# Designing an antibody against Pseudomonas CsbD

A lone arginine stands on a helix of the site, among glutamates, glutamines and small side chains. It belongs to our target, the general stress protein CsbD from Pseudomonas. What should an antibody offer such a surface? All structures and binding effects here come from computation, and none has been measured.

Target sequence: MISFGAPVRKGQWLQQIAAAKATWGKLSEVELRQCQGHAPTLAGMVRQCYAISHEAAEKQVDRFFDKYCV

Starting antibody Fv: VH: QVQLPESGPRLVKPSETLSLTCSVSGESISNGYSFWTWIRQHPGKGLEWIGNILFTGRAAYSPSLKTRLTISIDTSKNQFYLRLNSATAADTAVYYCARTLYIYDDDYSYYLIIDVWGQGTTVTVSS VL: DIVMTQSPLSLPVTPGEPASISCRSSQSLLDSKGRSFLDWYLQKPGQSPQLLIYLASNRASGVPDRFSGSGSGTYFTLKISRVEAEDVGVYYCMQNSHLPRTFGQGTKVEIK

HC and LC mark the antibody's heavy and light chains, each numbered sequentially, and residues without a chain label belong to the target. Each step modifies the incumbent, the best design so far, and is judged against it.

## 1. HC Y33S/L54I

What happens with a small polar side chain in CDR-H1 and a rebranched one in CDR-H2? The modelled interaction gets weaker. HC Y33 packs against F4 and HC L54 against M45, but the variant cannot be placed with confidence. Losing the ring may cost hydrophobic contact, though either replacement could be responsible.

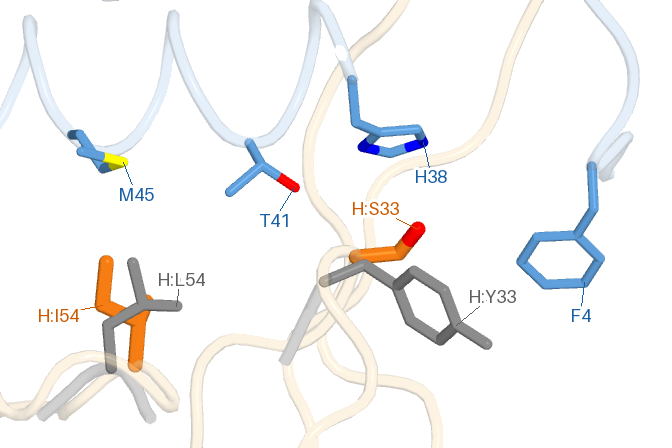
HC Y33S/L54I near F4, H38, T41 and M45, with old side chains gray, new ones orange and target residues blue. The close-ups each come from a single predicted structure, whose polar contacts are dashed; the text counts only contacts that most of the models share.

## 2. HC F35M

Can methionine stand in for a CDR-H1 phenylalanine? This replacement is predicted to destabilize the complex. The ring of HC F35 lies against G44 and Q48, and without it no reliable pose emerges. In the starting design, a flat ring may cover that stretch of helix better than a flexible chain.

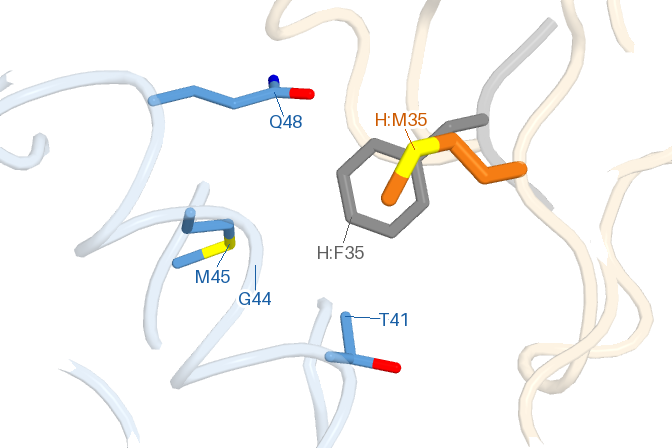
HC F35M near T41, G44, M45 and Q48.

## 3. LC D31K

Suppose we reverse a charge in CDR-L1? The modelled interaction becomes much weaker. LC D31 touches E55 and sits near the like charges of E55 and E58, so lysine looks attractive on paper. Yet the variant has no dependable pose, and the contacts do not explain why.

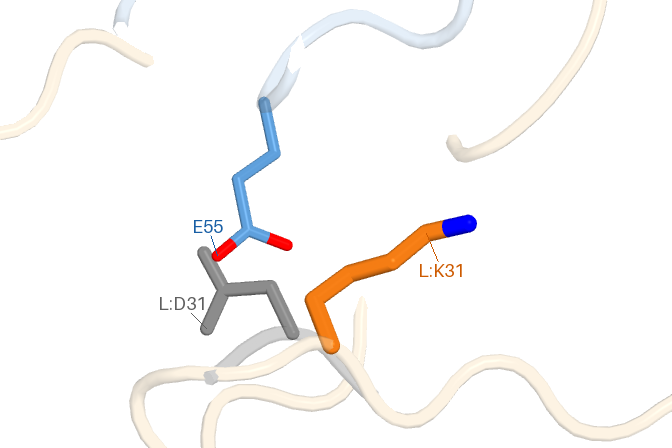
LC D31K beside E55.

## 4. HC Y33T/LC S97L

How does threonine in CDR-H1 fare alongside leucine in CDR-L3? Together they are predicted to destabilize the complex. HC Y33 rests on F4, while LC S97 makes a backbone-to-backbone hydrogen bond with H54. The variant's placement is uncertain. Both pairs that remove the tyrosine lose ground, which hints at a role for its ring without isolating one.

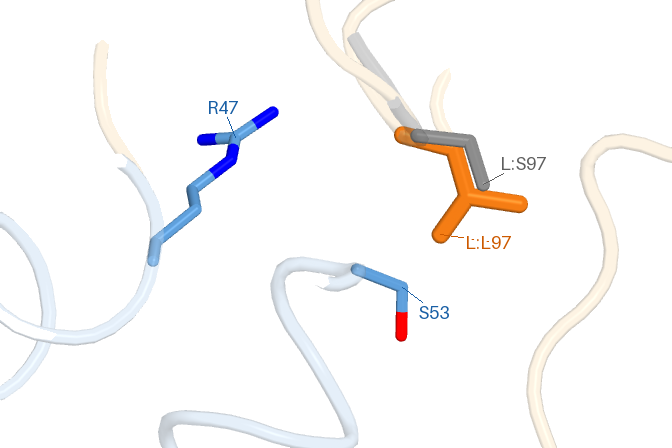
LC S97L near R47 and S53.

## 5. LC K33D/H98G

What if a lysine turns acidic and a histidine loses its side chain? The modelled interaction weakens. LC K33 forms a salt bridge with E58, and LC H98 packs on S53. With no trustworthy pose, we can only infer that aspartate repels E58, or that glycine loosens CDR-L3.

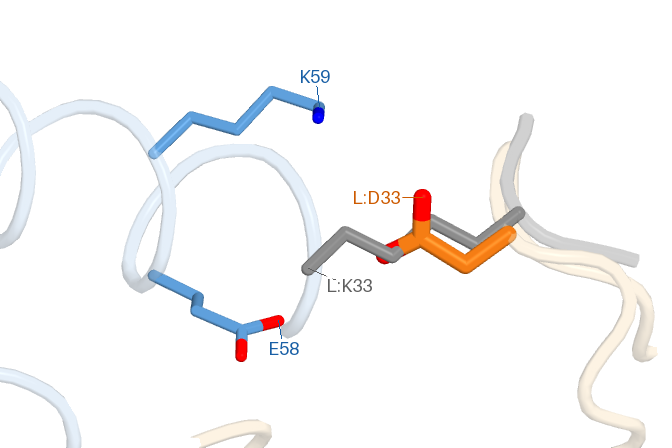
LC K33D near E58 and K59.

## 6. HC N52L/A60I

Is there room for two greasier side chains around CDR-H2? The pair is predicted to destabilize the complex severely. Both original residues meet Q48, HC N52 through a hydrogen bond and HC A60 through packing. Leucine's side chain cannot make that bond, and isoleucine may crowd the glutamine, but the pose is too uncertain to tell.

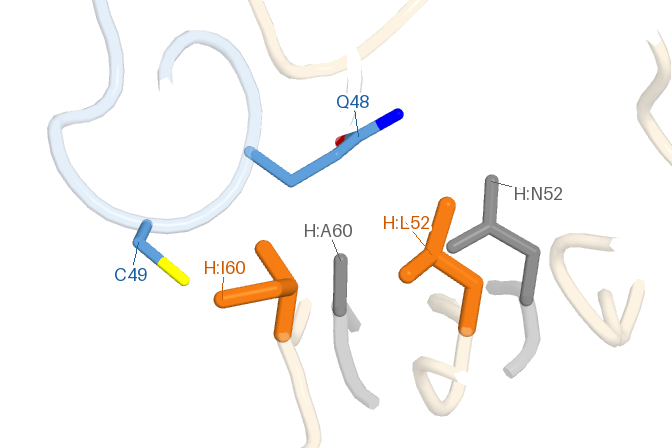
HC N52L/A60I near Q48 and C49.

## 7. HC G32I

What comes of giving a CDR-H1 glycine a branched side chain? The modelled interaction gets much stronger. Glycine offers only a backbone hydrogen bond to T41. Isoleucine keeps it and adds packing against Q36 and H38 in a target loop, apparently covering surface that had gone unused. This design becomes the incumbent.

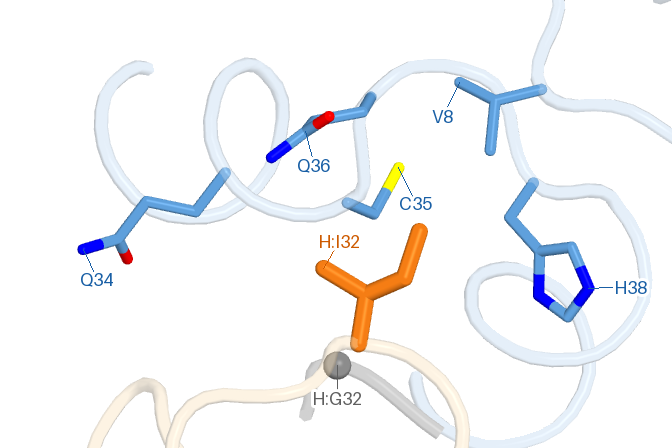
HC G32I near V8, Q34, C35, Q36 and H38.

## 8. HC Y104E/L112D

How does CDR-H3 take to two more acids? They are predicted to stabilize the complex, and both are carried forward. HC L112 only grazes R47, whereas aspartate forms a salt bridge with it. At HC 104, glutamate retains tyrosine's packing on G5 and hydrogen bond to the A6 backbone, but gives up packing on A6 and P40 and a backbone bond to S3.

Elsewhere, HC R58 and HC Y110 gain backbone hydrogen bonds to Q48 and E58, respectively, and HC F35 loses its hold on G44 and Q48. The salt bridge is a plausible source of the gain, though neither replacement is tested alone.

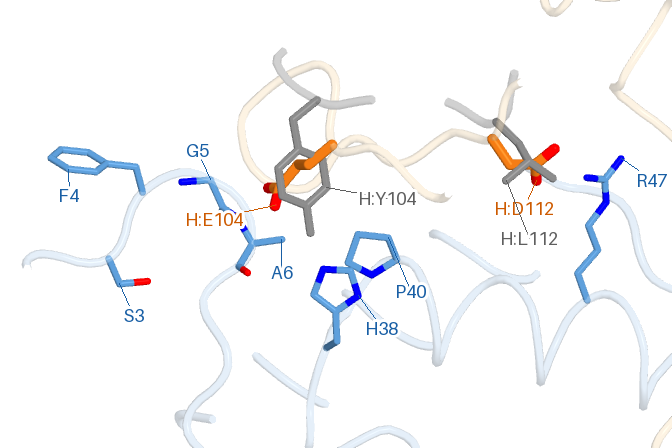
HC Y104E/L112D near G5, A6, P40 and R47.

## 9. HC L54F

Does an aromatic ring in CDR-H2 make a difference? The modelled interaction is essentially unchanged. Leucine packs on M45 and Q48, and phenylalanine also reaches G44. Meanwhile HC R58 loses its backbone bond to Q48 and picks up L27, so gains and losses may cancel. The incumbent stays.

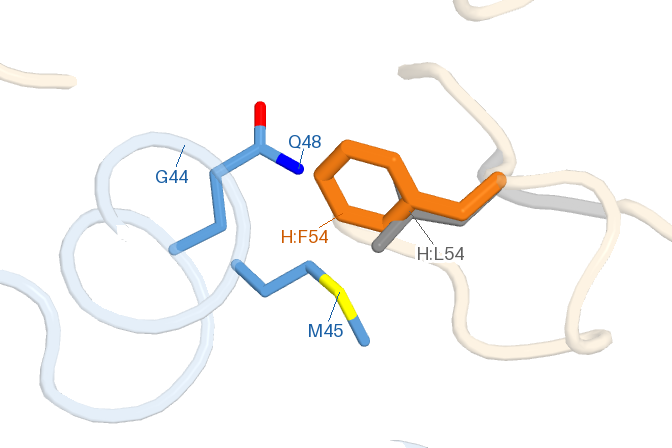
HC L54F against G44, M45 and Q48.

## 10. HC F35L/L54F

And if that ring comes with a leucine in CDR-H1? Predicted stability again holds level, and neither replacement is kept. HC F54 covers the same residues as before. HC F35 has no steady contact in the incumbent, and leucine merely brushes Q48. That may be why the ring is dispensable here, although methionine was costly in step 2, when the ring was engaged.

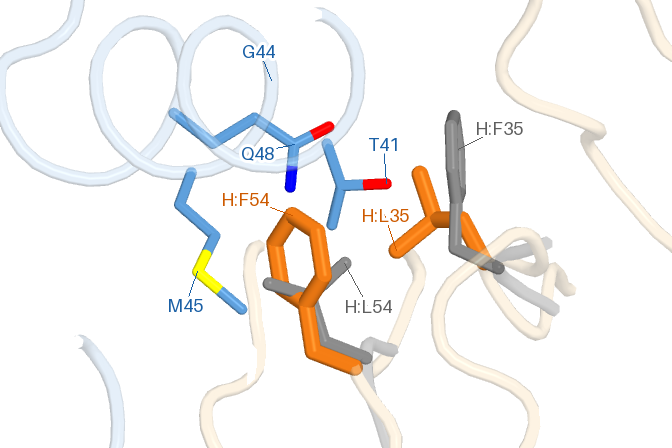
HC F35L/L54F near T41, G44, M45 and Q48.

## 11. HC Y110R

What about arginine in place of a CDR-H3 tyrosine? It is predicted to destabilize the complex. HC Y110 packs across A39, P40, A43, E58, V61 and D62 and hydrogen-bonds to D62. Arginine keeps the backbone bonds to H54 and E58 and forms salt bridges with E58 and D62, but no longer packs on A43, V61 or D62. Charge pairing seems a poor exchange for the ring's fit.

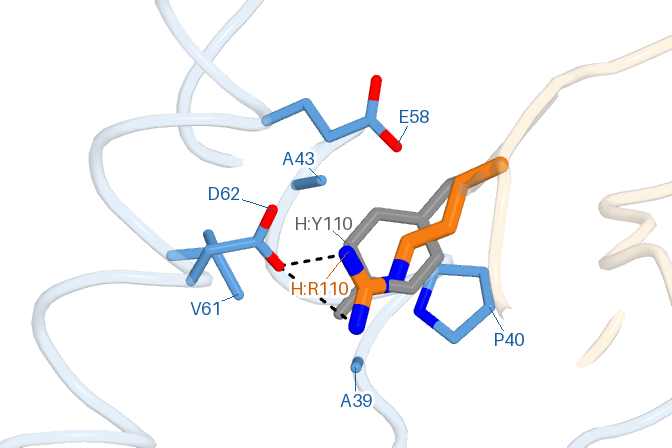
HC Y110R among A39, P40, A43, E58, V61 and D62.

## 12. HC L54F/LC N58K

Does a CDR-L2 lysine alter the picture for the CDR-H2 ring? The pair leaves the modelled interaction about where it was. Neither asparagine nor lysine at LC 58 steadily touches the target, and HC F54 again adds G44. HC Y108 gains a hydrogen bond to H54, while HC Y110 and HC R58 lose backbone bonds. The incumbent remains.

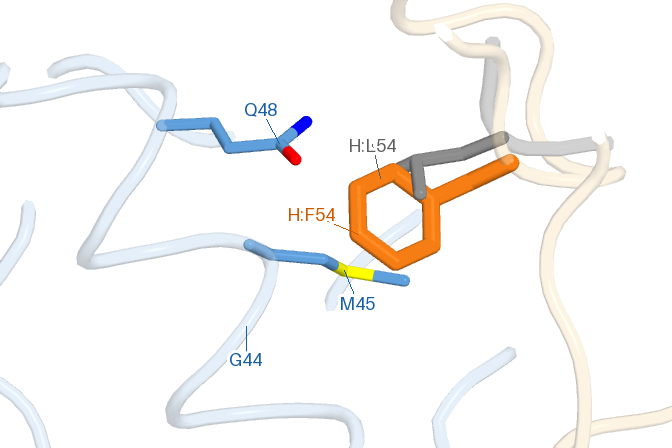
HC L54F beside G44, M45 and Q48.

## 13. HC D112W/LC N96D

Can an acid move from CDR-H3 to CDR-L3, with tryptophan taking its place? No real change in stability is predicted, so the incumbent stands. HC W112 gives up the salt bridge to R47 and packs on P40 and T41. LC D96 turns asparagine's side-chain hydrogen bond with R47 into a salt bridge and keeps the backbone bond. The arginine still has an acidic partner, which may explain the even result.

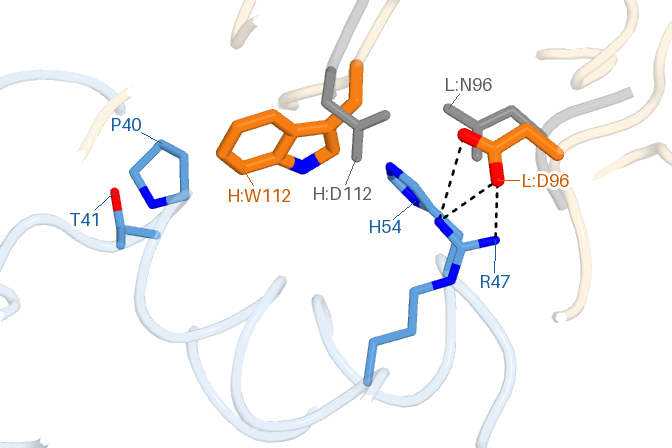
HC D112W/LC N96D near P40, T41, R47 and H54.

## 14. HC unchanged, LC H98R

How does a longer, positively charged side chain do in CDR-L3? The modelled interaction gets weaker. Histidine and arginine both pack on S53, so the contacts offer no explanation. Extra positive charge in a loop near R47 is one possible cost.

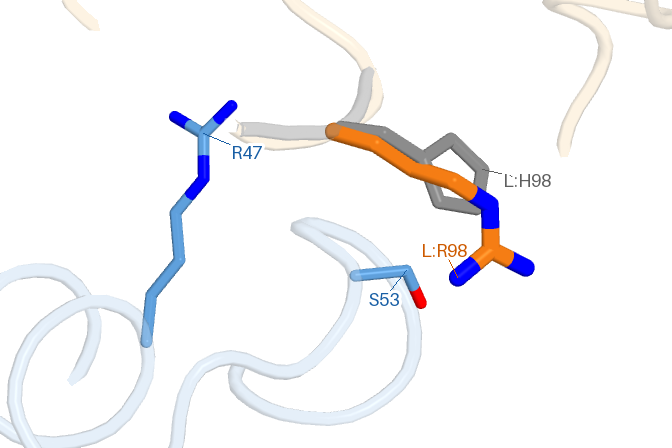
LC H98R near R47 and S53.

## 15. HC S109T/LC K33P

What follows from an added methyl in CDR-H3 and a proline in CDR-L1? Destabilization is the prediction. Serine and threonine at HC 109 both make only glancing contact with E58. LC K33, however, forms salt bridges with E58 and D62, and proline has no steady contact at all. Those lost bridges are the likelier cause, although the replacements are not separated.

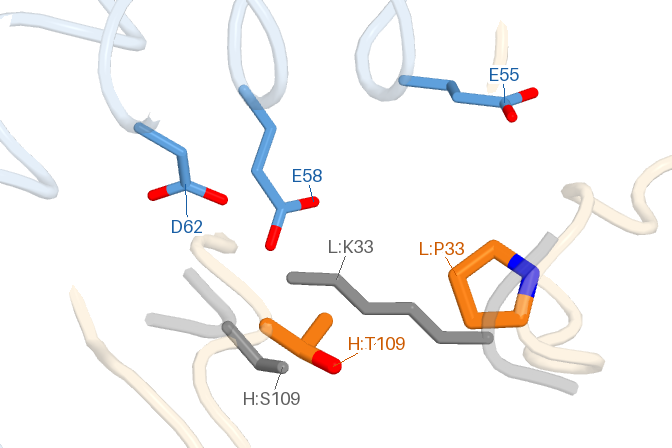
HC S109T/LC K33P near E55, E58 and D62.

## 16. HC R58A/LC K33E

What if one basic residue is trimmed and another reversed? The modelled interaction gets far weaker. HC R58 forms a salt bridge with E31, hydrogen-bonds to the K26 backbone, packs on C49 and bonds to Q48 through its own backbone. Alanine scarcely reaches E31. LC E33 trades salt bridges with E58 and D62 for a like charge beside E58. Two charged anchors vanish together, so we cannot divide the cost between them.

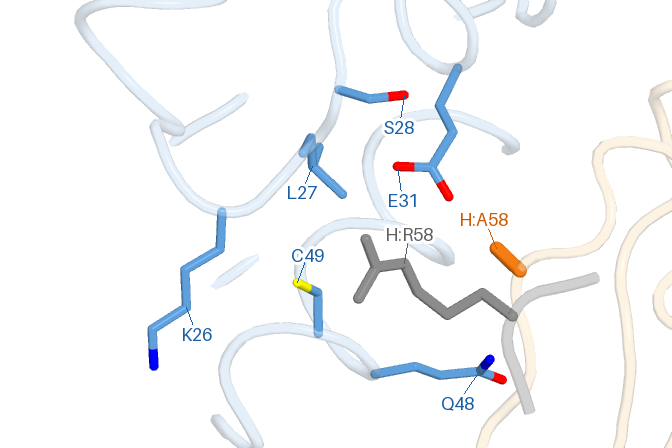
HC R58A near K26, L27, S28, E31, Q48 and C49.

## 17. HC Y110Q

Would neutral, polar glutamine serve for the CDR-H3 tyrosine? This replacement is predicted to destabilize the complex. Glutamine keeps the backbone bonds and the packing on P40 and E58, but loses A39, A43, V61 and all contact with D62. As with arginine, a flexible chain seems unable to fill the ring's space.

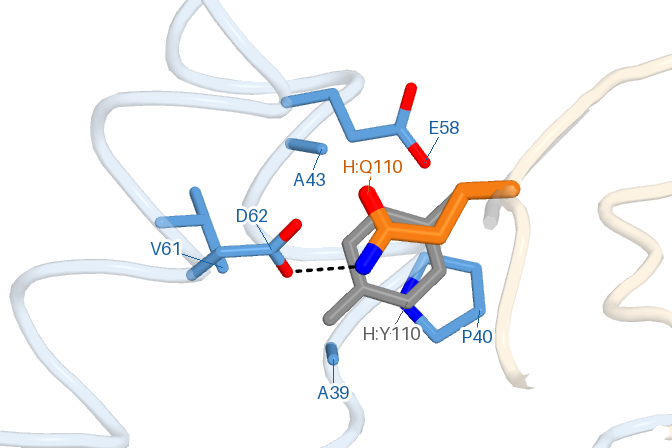
HC Y110Q among A39, P40, A43, E58, V61 and D62.

## What does this target want?

The best design overall carries HC G32I/Y104E/L112D. It has a confidently modelled interface and is predicted to bind far more strongly than the starting antibody.

Final design: VH: QVQLPESGPRLVKPSETLSLTCSVSGESISNIYSFWTWIRQHPGKGLEWIGNILFTGRAAYSPSLKTRLTISIDTSKNQFYLRLNSATAADTAVYYCARTLYIEDDDYSYYDIIDVWGQGTTVTVSS VL: DIVMTQSPLSLPVTPGEPASISCRSSQSLLDSKGRSFLDWYLQKPGQSPQLLIYLASNRASGVPDRFSGSGSGTYFTLKISRVEAEDVGVYYCMQNSHLPRTFGQGTKVEIK

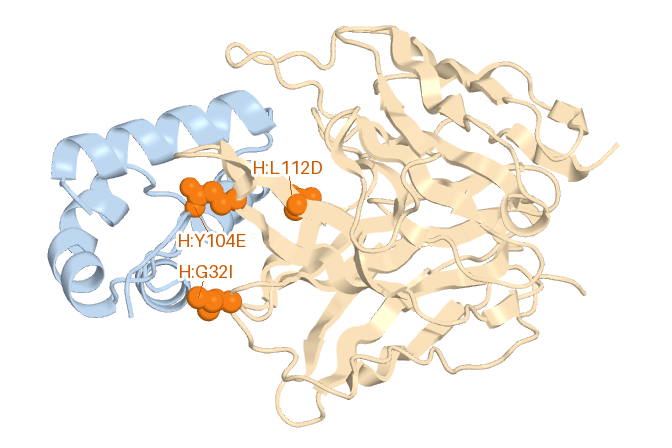
The final complex, with the target pale blue, the antibody pale orange and side chains that differ from the start as orange spheres.

The predictions favor well-fitting bulk at two places: isoleucine at HC 32, against Q36 and H38, and tyrosine at HC 110, spanning A39, P40, A43 and V61 while bonding to D62. They also favor an acidic partner for R47, supplied by HC D112 or, in a comparable design, LC D96. Glutamate at HC 104 is compatible with the G5 and A6 loop, though its own contribution is unknown.

On evidence from paired replacements, the predictions favor keeping basic side chains at HC 58, facing E31, and LC 33, facing E58 and D62. The same caution applies to polar HC N52 and small HC A60 around Q48, and to the ring at HC 33. Leucine and phenylalanine serve about equally at HC 54.

What is best avoided? The predictions disfavor flexible substitutes for HC Y110, methionine at HC 35 while the ring there is engaged, and positive charge added on the strength of nearby acids alone. LC D31K, HC Y110R and LC H98R each add a basic side chain, and each weakens the modelled interaction.